Engineer: The target is a GIY-YIG nuclease family protein from Dyadobacter sp. CY326: MSFVVYILFSDSLDKFYVGQTQNLDSRLRMHNGRRVNITAKGVPWKLFYTFECSDCSTAMQLESKLKKRGIKRHLQDLSLQ

The starting nanobody, numbered sequentially along its chain, is: DVQLVESGGGLVQPGGSLRLSCAASGDYSKFPFMGWYRQAPGKQRELVATINFQGFGLYADSVKGRFTISRDNAKNTVYLQMNSLRPEDTAVYYCNAARLRVDGGGLNYWGQGTLVTVSS

Computed backbone of the complex, before any changes:
């Protein structure tokens, strides 16, 4: 079983969106078809990065961390390691 | 393993331009991000720009609109076009190749750095 944590970016909102799915292509089409309320105003969304996770728990923990910290801050933190 | 070789730094007047290049060798398929960080004396290293494998660039607010990152995947090379340079852009610029891991950590490789000095 495979889970994908994905990071999207909206140029118009200048914002990232983090989510997870078992079917990235289908989910991205839903976002960009304005079928997802929280992201509808930011269409189009570009795929920035993905993580393949082997289990749901790992995917949920990663998704939560990225949402709380923010993508730019996460990258900056890792650069100082 | 990965090796990164920077070039293109130098001395330039305010308002001028420079183009940095960074060639990567080694395990190329494992570099979803390539980009540039900079470090001025007495400051922490900071993100300037990074570009993912699909060509989507992410920029620090301080350089947005002035710098452009691009990537040639066939040559394993990332470029940073720096326009409208200001004295505050003076720093050592480090090439970076990175991947983010599912455990929330990351794998980073760094070049030796190239000095950019913006001074009249």
């Amino acid at each position: 079983m495979s889970f994908v944590v994905y990071i999207l970016f909206s140029d118009s909102l200048d914002k990232f969106y983090v989510g997870q799915t078992q079917n990235l292509d289908s989910r991205l089409r839903m976002h960009n078809g304005r079928r997802v309320n929280i992201t509808a105003k930011g269409v189009p969304w570009k795929l920035f990065y993905t993580f393949e996770c082997s289990d749901c728990s790992t995917a949920m923990q990663l998704e939560s961390k990225l949402k709380k910290r923010g993508i730019k801050r996460h990258l900056q933190d890792l650069s100082l390691q | 393993d990965v090796q990164l070789v920077e070039s293109g730094g130098g001395l330039v007047q305010p308002g001028g331009s420079l183009r940095l290049s960074c060639a990567a060798s080694g395990d190329y398929s494992k570099f979803p991000f390539m980009g540039w960080y900079r470090q001025a004396p007495g400051k922490q290293r900071e993100l300037v720009a990074t570009i993912n494998f699909q060509g989507f660039g992410l920029y620090a607010d301080s350089v947005k609109g002035r710098f452009t990152i691009s990537r040639d995947n066939a040559k394993n090379t990332v470029y940073l076009q720096m326009n409208s340079l200001r004295p505050e852009d003076t720093a050592v610029y480090y090439c970076n190749a990175a991947r983010l891991r599912v455990d929330g950590g990351g794998l980073n490789y760094w070049g030796q750095g190239t000095l950019v000095t913006v001074s009249s």

Analyst: All structures and effects on binding here are computed rather than measured, and reflect how a structure prediction model rates the interface.

Engineer: What happens with F33I in the binder's CDR1 together with L100R in CDR3?

Analyst: Predicted affinity falls, so the starting design remains the current lead. There, F33 rests against target F48 and Y49, while L100 contacts Y49, F51 and L75 and hydrogen-bonds to Y49 through its backbone. A charged arginine may suit this hydrophobic patch poorly, but the mutant cannot be placed reliably on the target, and neither mutation can be blamed alone.

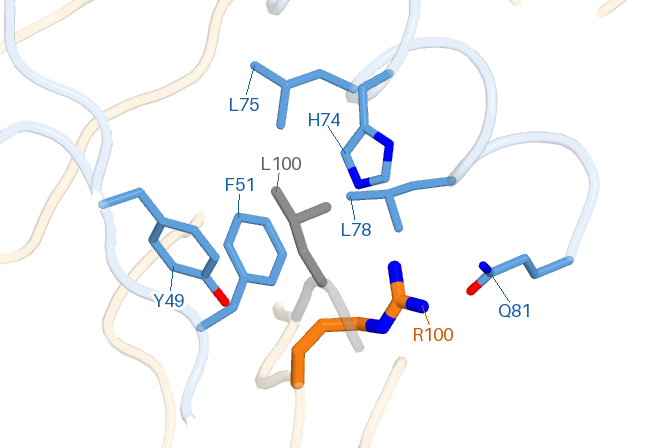
L100R, with the old side chain gray, the new one orange and target residues, including Y49, F51 and L75, blue. These views use one predicted model apiece and draw its polar contacts as dashes; the text goes by what most predictions agree on, which may be fewer bonds.

Engineer: What about L107V in CDR3?

Analyst: It scores above the starting design and becomes the current lead. Neither leucine nor the shorter valine makes a consistent contact with the target, so the contacts do not explain the gain. An indirect effect on the loop's shape is possible.

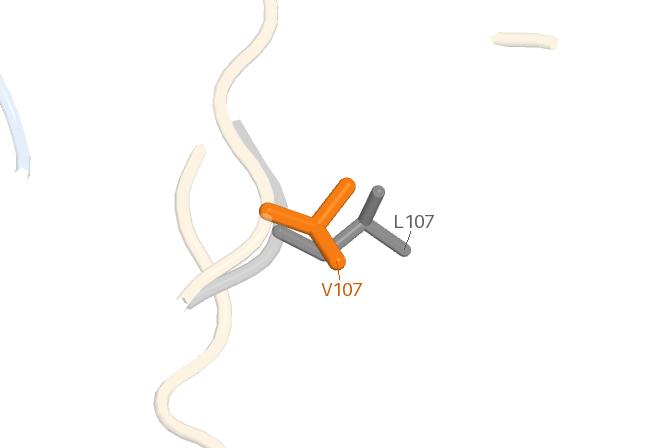
L107V, with no target residue near enough to be drawn.

Engineer: How does Q54Y in CDR2 do alongside R101L in CDR3?

Analyst: The pair scores below the current lead. Q54 grazes target L47, and tyrosine adds only a light touch on F48. Either residue at binder position 101 just brushes target F51 and L62. The more hydrophobic side chains thus seem to find little to cover, and elsewhere binder Q44 loses its contact with target L80.

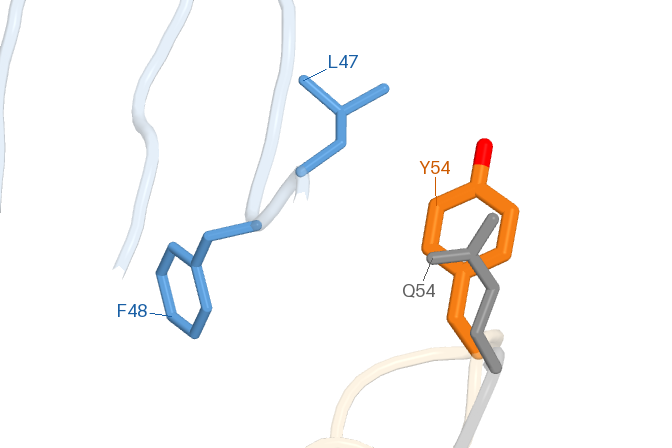
Q54Y beside target L47 and F48.

Engineer: And V102M in CDR3?

Analyst: Predicted affinity falls. Methionine lies against target F51 and C53 just as valine does, and the backbone of binder G104 even gains a hydrogen bond to target H74. The contacts give no clear reason, though a longer, more flexible side chain may cost more to hold in place while reaching no new partner.

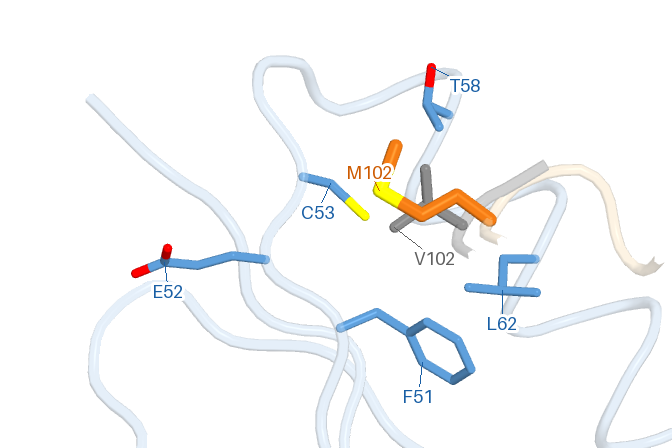
V102M with target F51, C53 and their neighbours.

Engineer: What does G105F do, further along that loop?

Analyst: It lowers predicted affinity. Glycine skims target L78, whereas phenylalanine only skims Q81. In the framework, binder Y37 gains a hydrogen bond to the backbone of target L75, and binder R45 rearranges its contacts with target S79. The ring finds no real pocket, so it may restrict the loop for little return.

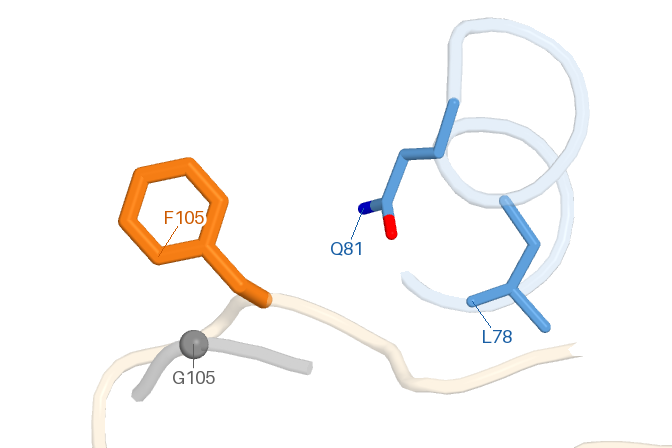
G105F near target L78 and Q81.

Engineer: How does F56I in CDR2 fare?

Analyst: Predicted affinity rises sharply, and the current lead now carries L107V and F56I. Isoleucine keeps the same target partners, F9, K46 and F48. The changes are elsewhere: binder N52 gains packing against target F48 as binder L58 loses it, and binder L100 picks up target H74. A smaller side chain that is still hydrophobic may let CDR2 settle more comfortably on this aromatic surface.

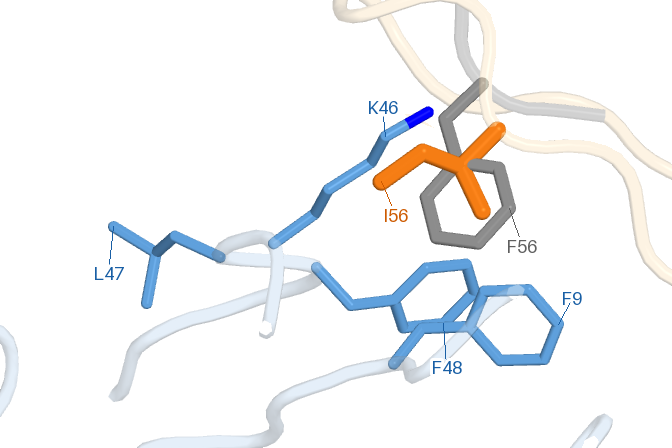
F56I with target F9, K46, L47 and F48.

Engineer: What comes of P32M in CDR1 combined with I56K?

Analyst: This mutant scores below the current lead. P32 sits against target Y49, a contact methionine does not keep. Lysine retains target F9 and F48 and forms a salt bridge with D11, but loses K46. Neither that bridge nor a new contact between binder F33 and target L75 appears to compensate, and either mutation could be responsible.

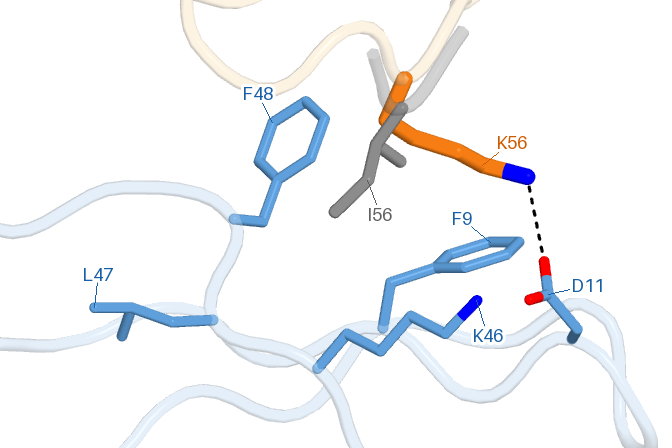
I56K among target residues including F9, D11, K46 and F48.

Engineer: What about F33L with L100P?

Analyst: Together they raise predicted affinity, and both join the current lead. L33 keeps target F48 and Y49 and adds L75. P100 preserves the backbone hydrogen bond to target Y49 and the packing against Y49 and F51, exchanging H74 and L75 for L78.

Nearby, binder L47 meets target K72, binder N52 hydrogen-bonds to the backbone of target L47, and binder L58 regains target F48. Leucine may fit the hydrophobic patch better, and proline may stiffen CDR3, but their contributions cannot be separated.

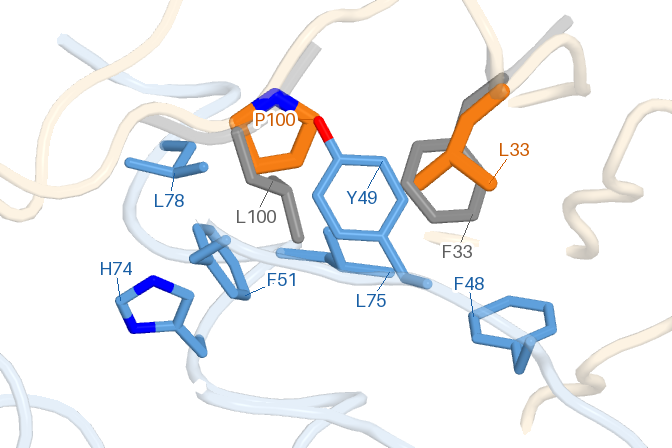
L100P and F33L with target F48, Y49, F51, H74, L75 and L78.

Engineer: Where does V102T land?

Analyst: About level with the current lead, so valine stays. Valine now contacts only target C53, while threonine touches both F51 and C53. The two have a similar size and branched shape, which suggests that this site tolerates a hydroxyl when the shape is kept.

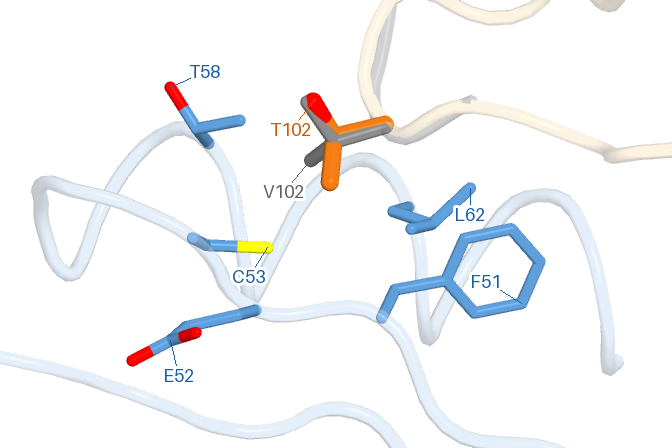
V102T beside target F51, C53 and nearby residues.

Engineer: And L58E in CDR2?

Analyst: Predicted affinity falls steeply. Leucine nestles among target F16, F48, I71 and K72. Glutamate keeps F16 and K72, forming a salt bridge with the latter, but loses F48 and I71 and brings its negative charge close to target D14. Lost hydrophobic packing and charge repulsion probably outweigh both the bridge and a new contact from binder T50 to target L75.

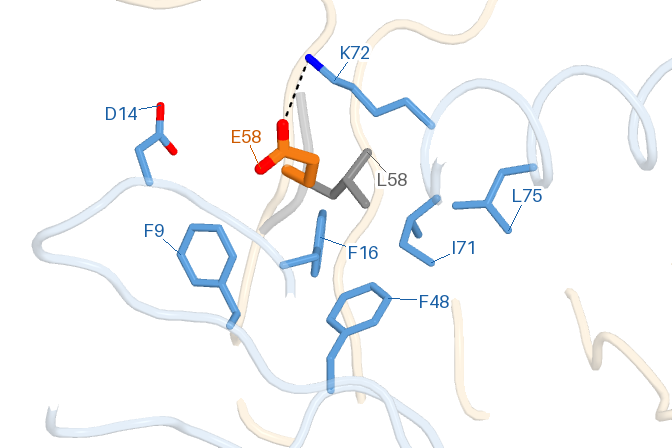
L58E among target residues including D14, F16, F48, I71 and K72.

Engineer: What is the result of V102L plus G104S, both in CDR3?

Analyst: The mutant scores below the current lead. Position 102 shifts from target C53 to L62, and serine gives up glycine's faint contacts with target K65, H74, L78 and Q81. Binder R45 also loses hydrogen bonds to target Q76 and S79, binder P100 swaps target L78 for L75, and binder I56 gains target F16. The added bulk may displace the loop, though neither mutation is tested alone.

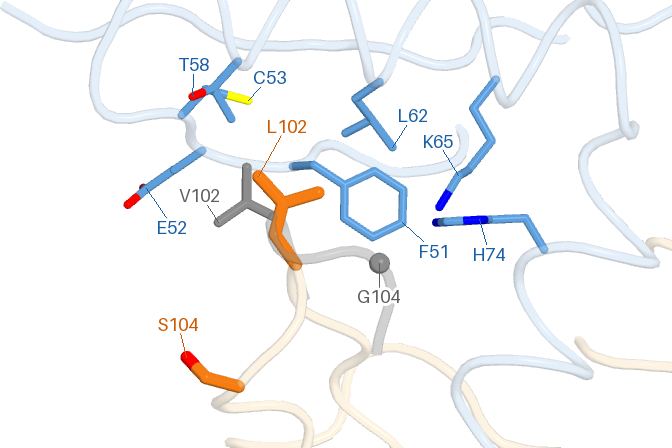
V102L and G104S with target residues including C53, L62, K65 and H74.

Engineer: How about G105S?

Analyst: Predicted affinity is essentially unchanged, and the current lead keeps glycine. Its glancing contacts with target L78 and Q81 disappear with serine. Binder N108 loses its hydrogen bond to the backbone of target L78, while binder L47 and P100 both gain target L75, so these shifts may cancel out.

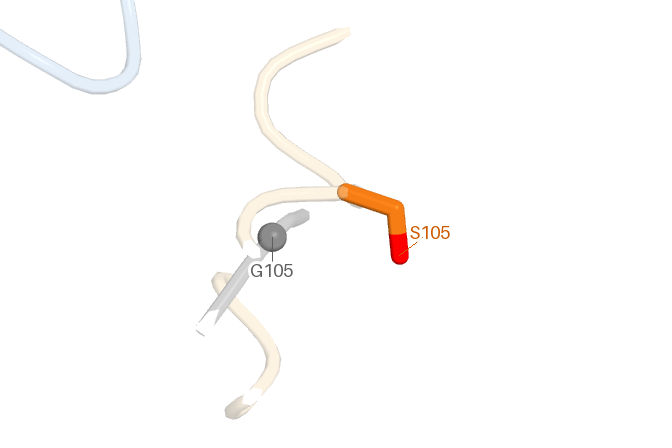
G105S, with the old binder laid onto the new pose and no target residue close enough to draw.

Engineer: What happens when Y28I in CDR1 is paired with R101L?

Analyst: They score about the same as the current lead, and neither is kept. Position 28 has no lasting target contact before or after. Arginine at 101 grazes target F51, and leucine grazes F51 and L62, so both sites look peripheral. Binder Q44 loses target L80, and binder N52 loses its bond to the backbone of target L47, without an evident net cost.

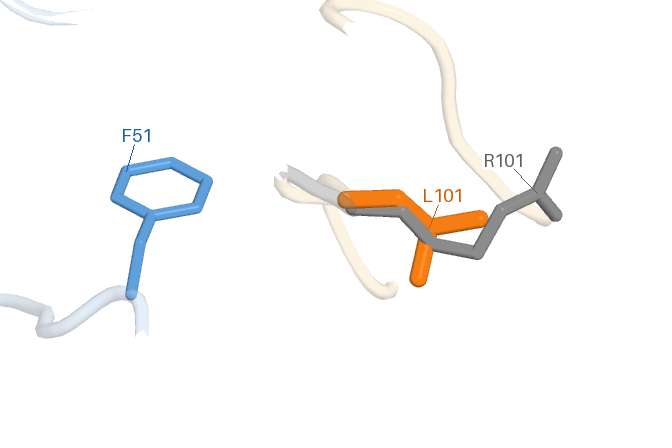
R101L next to target F51.

Engineer: How does L33I with I56D compare with the current lead?

Analyst: It scores far below. Isoleucine at 33 holds target F48 and Y49 but no longer reaches L75. Aspartate at 56 forms a salt bridge with target K46 while losing F9 and F48, and binder R45 loses its bond to the backbone of target S79. Both mutations remove hydrophobic contacts, a likely cause of the fall, but their shares are unknown.

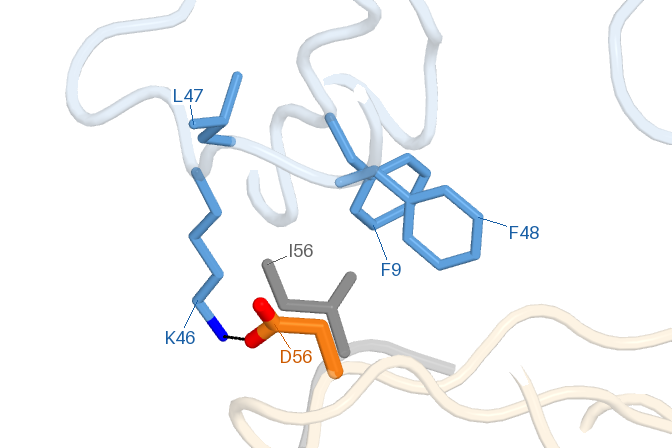
I56D with target F9, K46, L47 and F48.

Engineer: And R101K by itself?

Analyst: Predicted affinity holds steady, so arginine remains. Lysine keeps the positive charge and the same marginal contact with target F51, consistent with a side chain that contributes little to the interface.

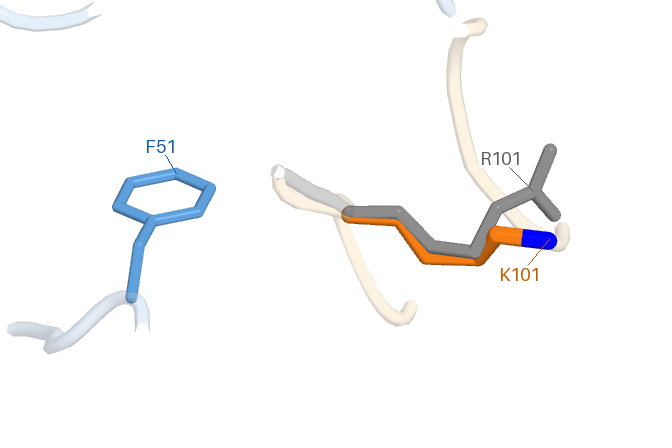
R101K next to target F51.

Engineer: What does L33Q do alone?

Analyst: It brings a large fall in predicted affinity. Glutamine still lies against target F48 and Y49 and adds a hydrogen bond to the F48 backbone, but it loses L75. Binder P100 also loses its backbone bond to target Y49 and its contact with L78. A polar amide seems poorly suited to this hydrophobic site, and may unsettle the neighbouring CDR3.

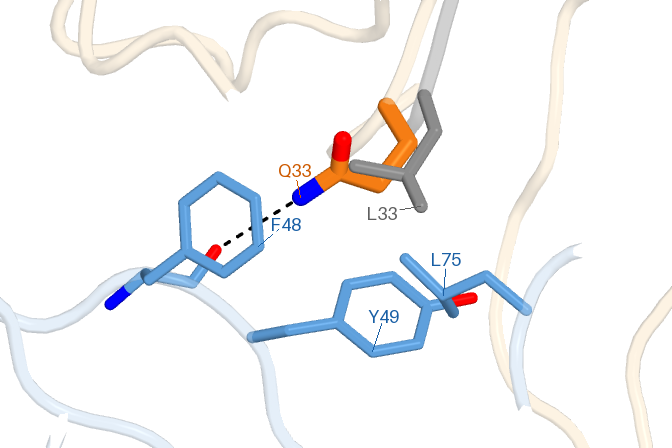
L33Q with target F48, Y49 and L75.

Engineer: How does N52G in CDR2 fare with P100I?

Analyst: The pair scores below the current lead. N52 hydrogen-bonds to the backbone of target L47 and F48 and leans on F48, which glycine hardly reaches. Isoleucine keeps proline's contacts and adds target H74 and L75, while binder F53 gains packing against target L47 and F48 and a backbone bond to F48. Losing asparagine's bonds or proline's rigidity could outweigh these additions.

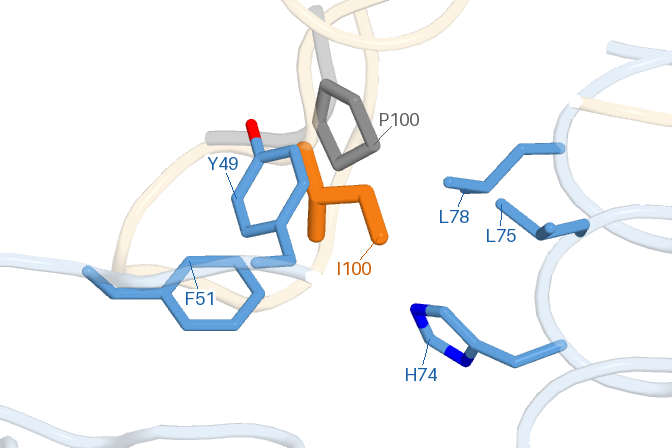
P100I with target Y49, F51, H74, L75 and L78.

Engineer: Which design comes out best overall?

Analyst: The one carrying F33L, F56I, L100P and L107V. Its predicted affinity is far above the starting design's, and its interface is modelled with confidence. Its sequence is: DVQLVESGGGLVQPGGSLRLSCAASGDYSKFPLMGWYRQAPGKQRELVATINFQGIGLYADSVKGRFTISRDNAKNTVYLQMNSLRPEDTAVYYCNAARPRVDGGGVNYWGQGTLVTVSS

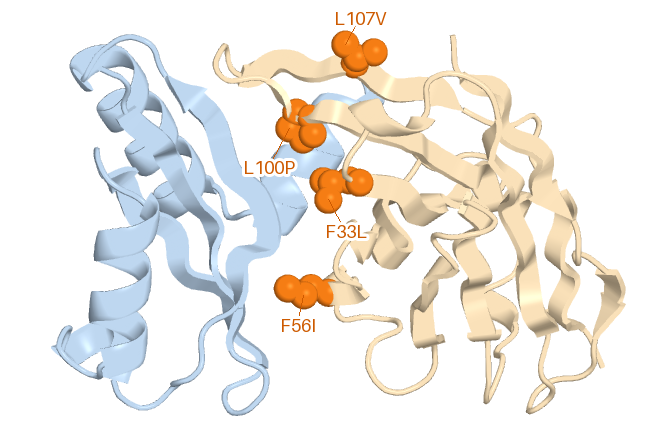
The whole final complex, with the target pale blue, the binder pale orange and the side chains that differ from the start as orange spheres.

Engineer: What does this target want from a binder?

Analyst: The predictions favor medium-sized hydrophobic side chains over the patch around target F48 and Y49. That means leucine at binder position 33, reaching target L75, isoleucine at 56 against target F9 and F48, and leucine at 58 against target F16 and I71. Proline at 100 is favored in combination with L33, keeping a backbone bond to target Y49, and position 102 prefers a compact valine or threonine.

Around this core, the best model has binder N52 bonding to the target backbone, binder R45 holding target Q76 and S79, and salt bridges from binder D61 to target K72 and binder K64 to target D14, though none is tested in isolation. Valine is favored over leucine at 107 without a steady contact.

The predictions argue against charged or polar residues at 33, 56 and 58, even when they add a salt bridge or hydrogen bond, although the evidence at 56 comes only from paired mutations. They also disfavor longer side chains at 102 and a bulky ring at 105.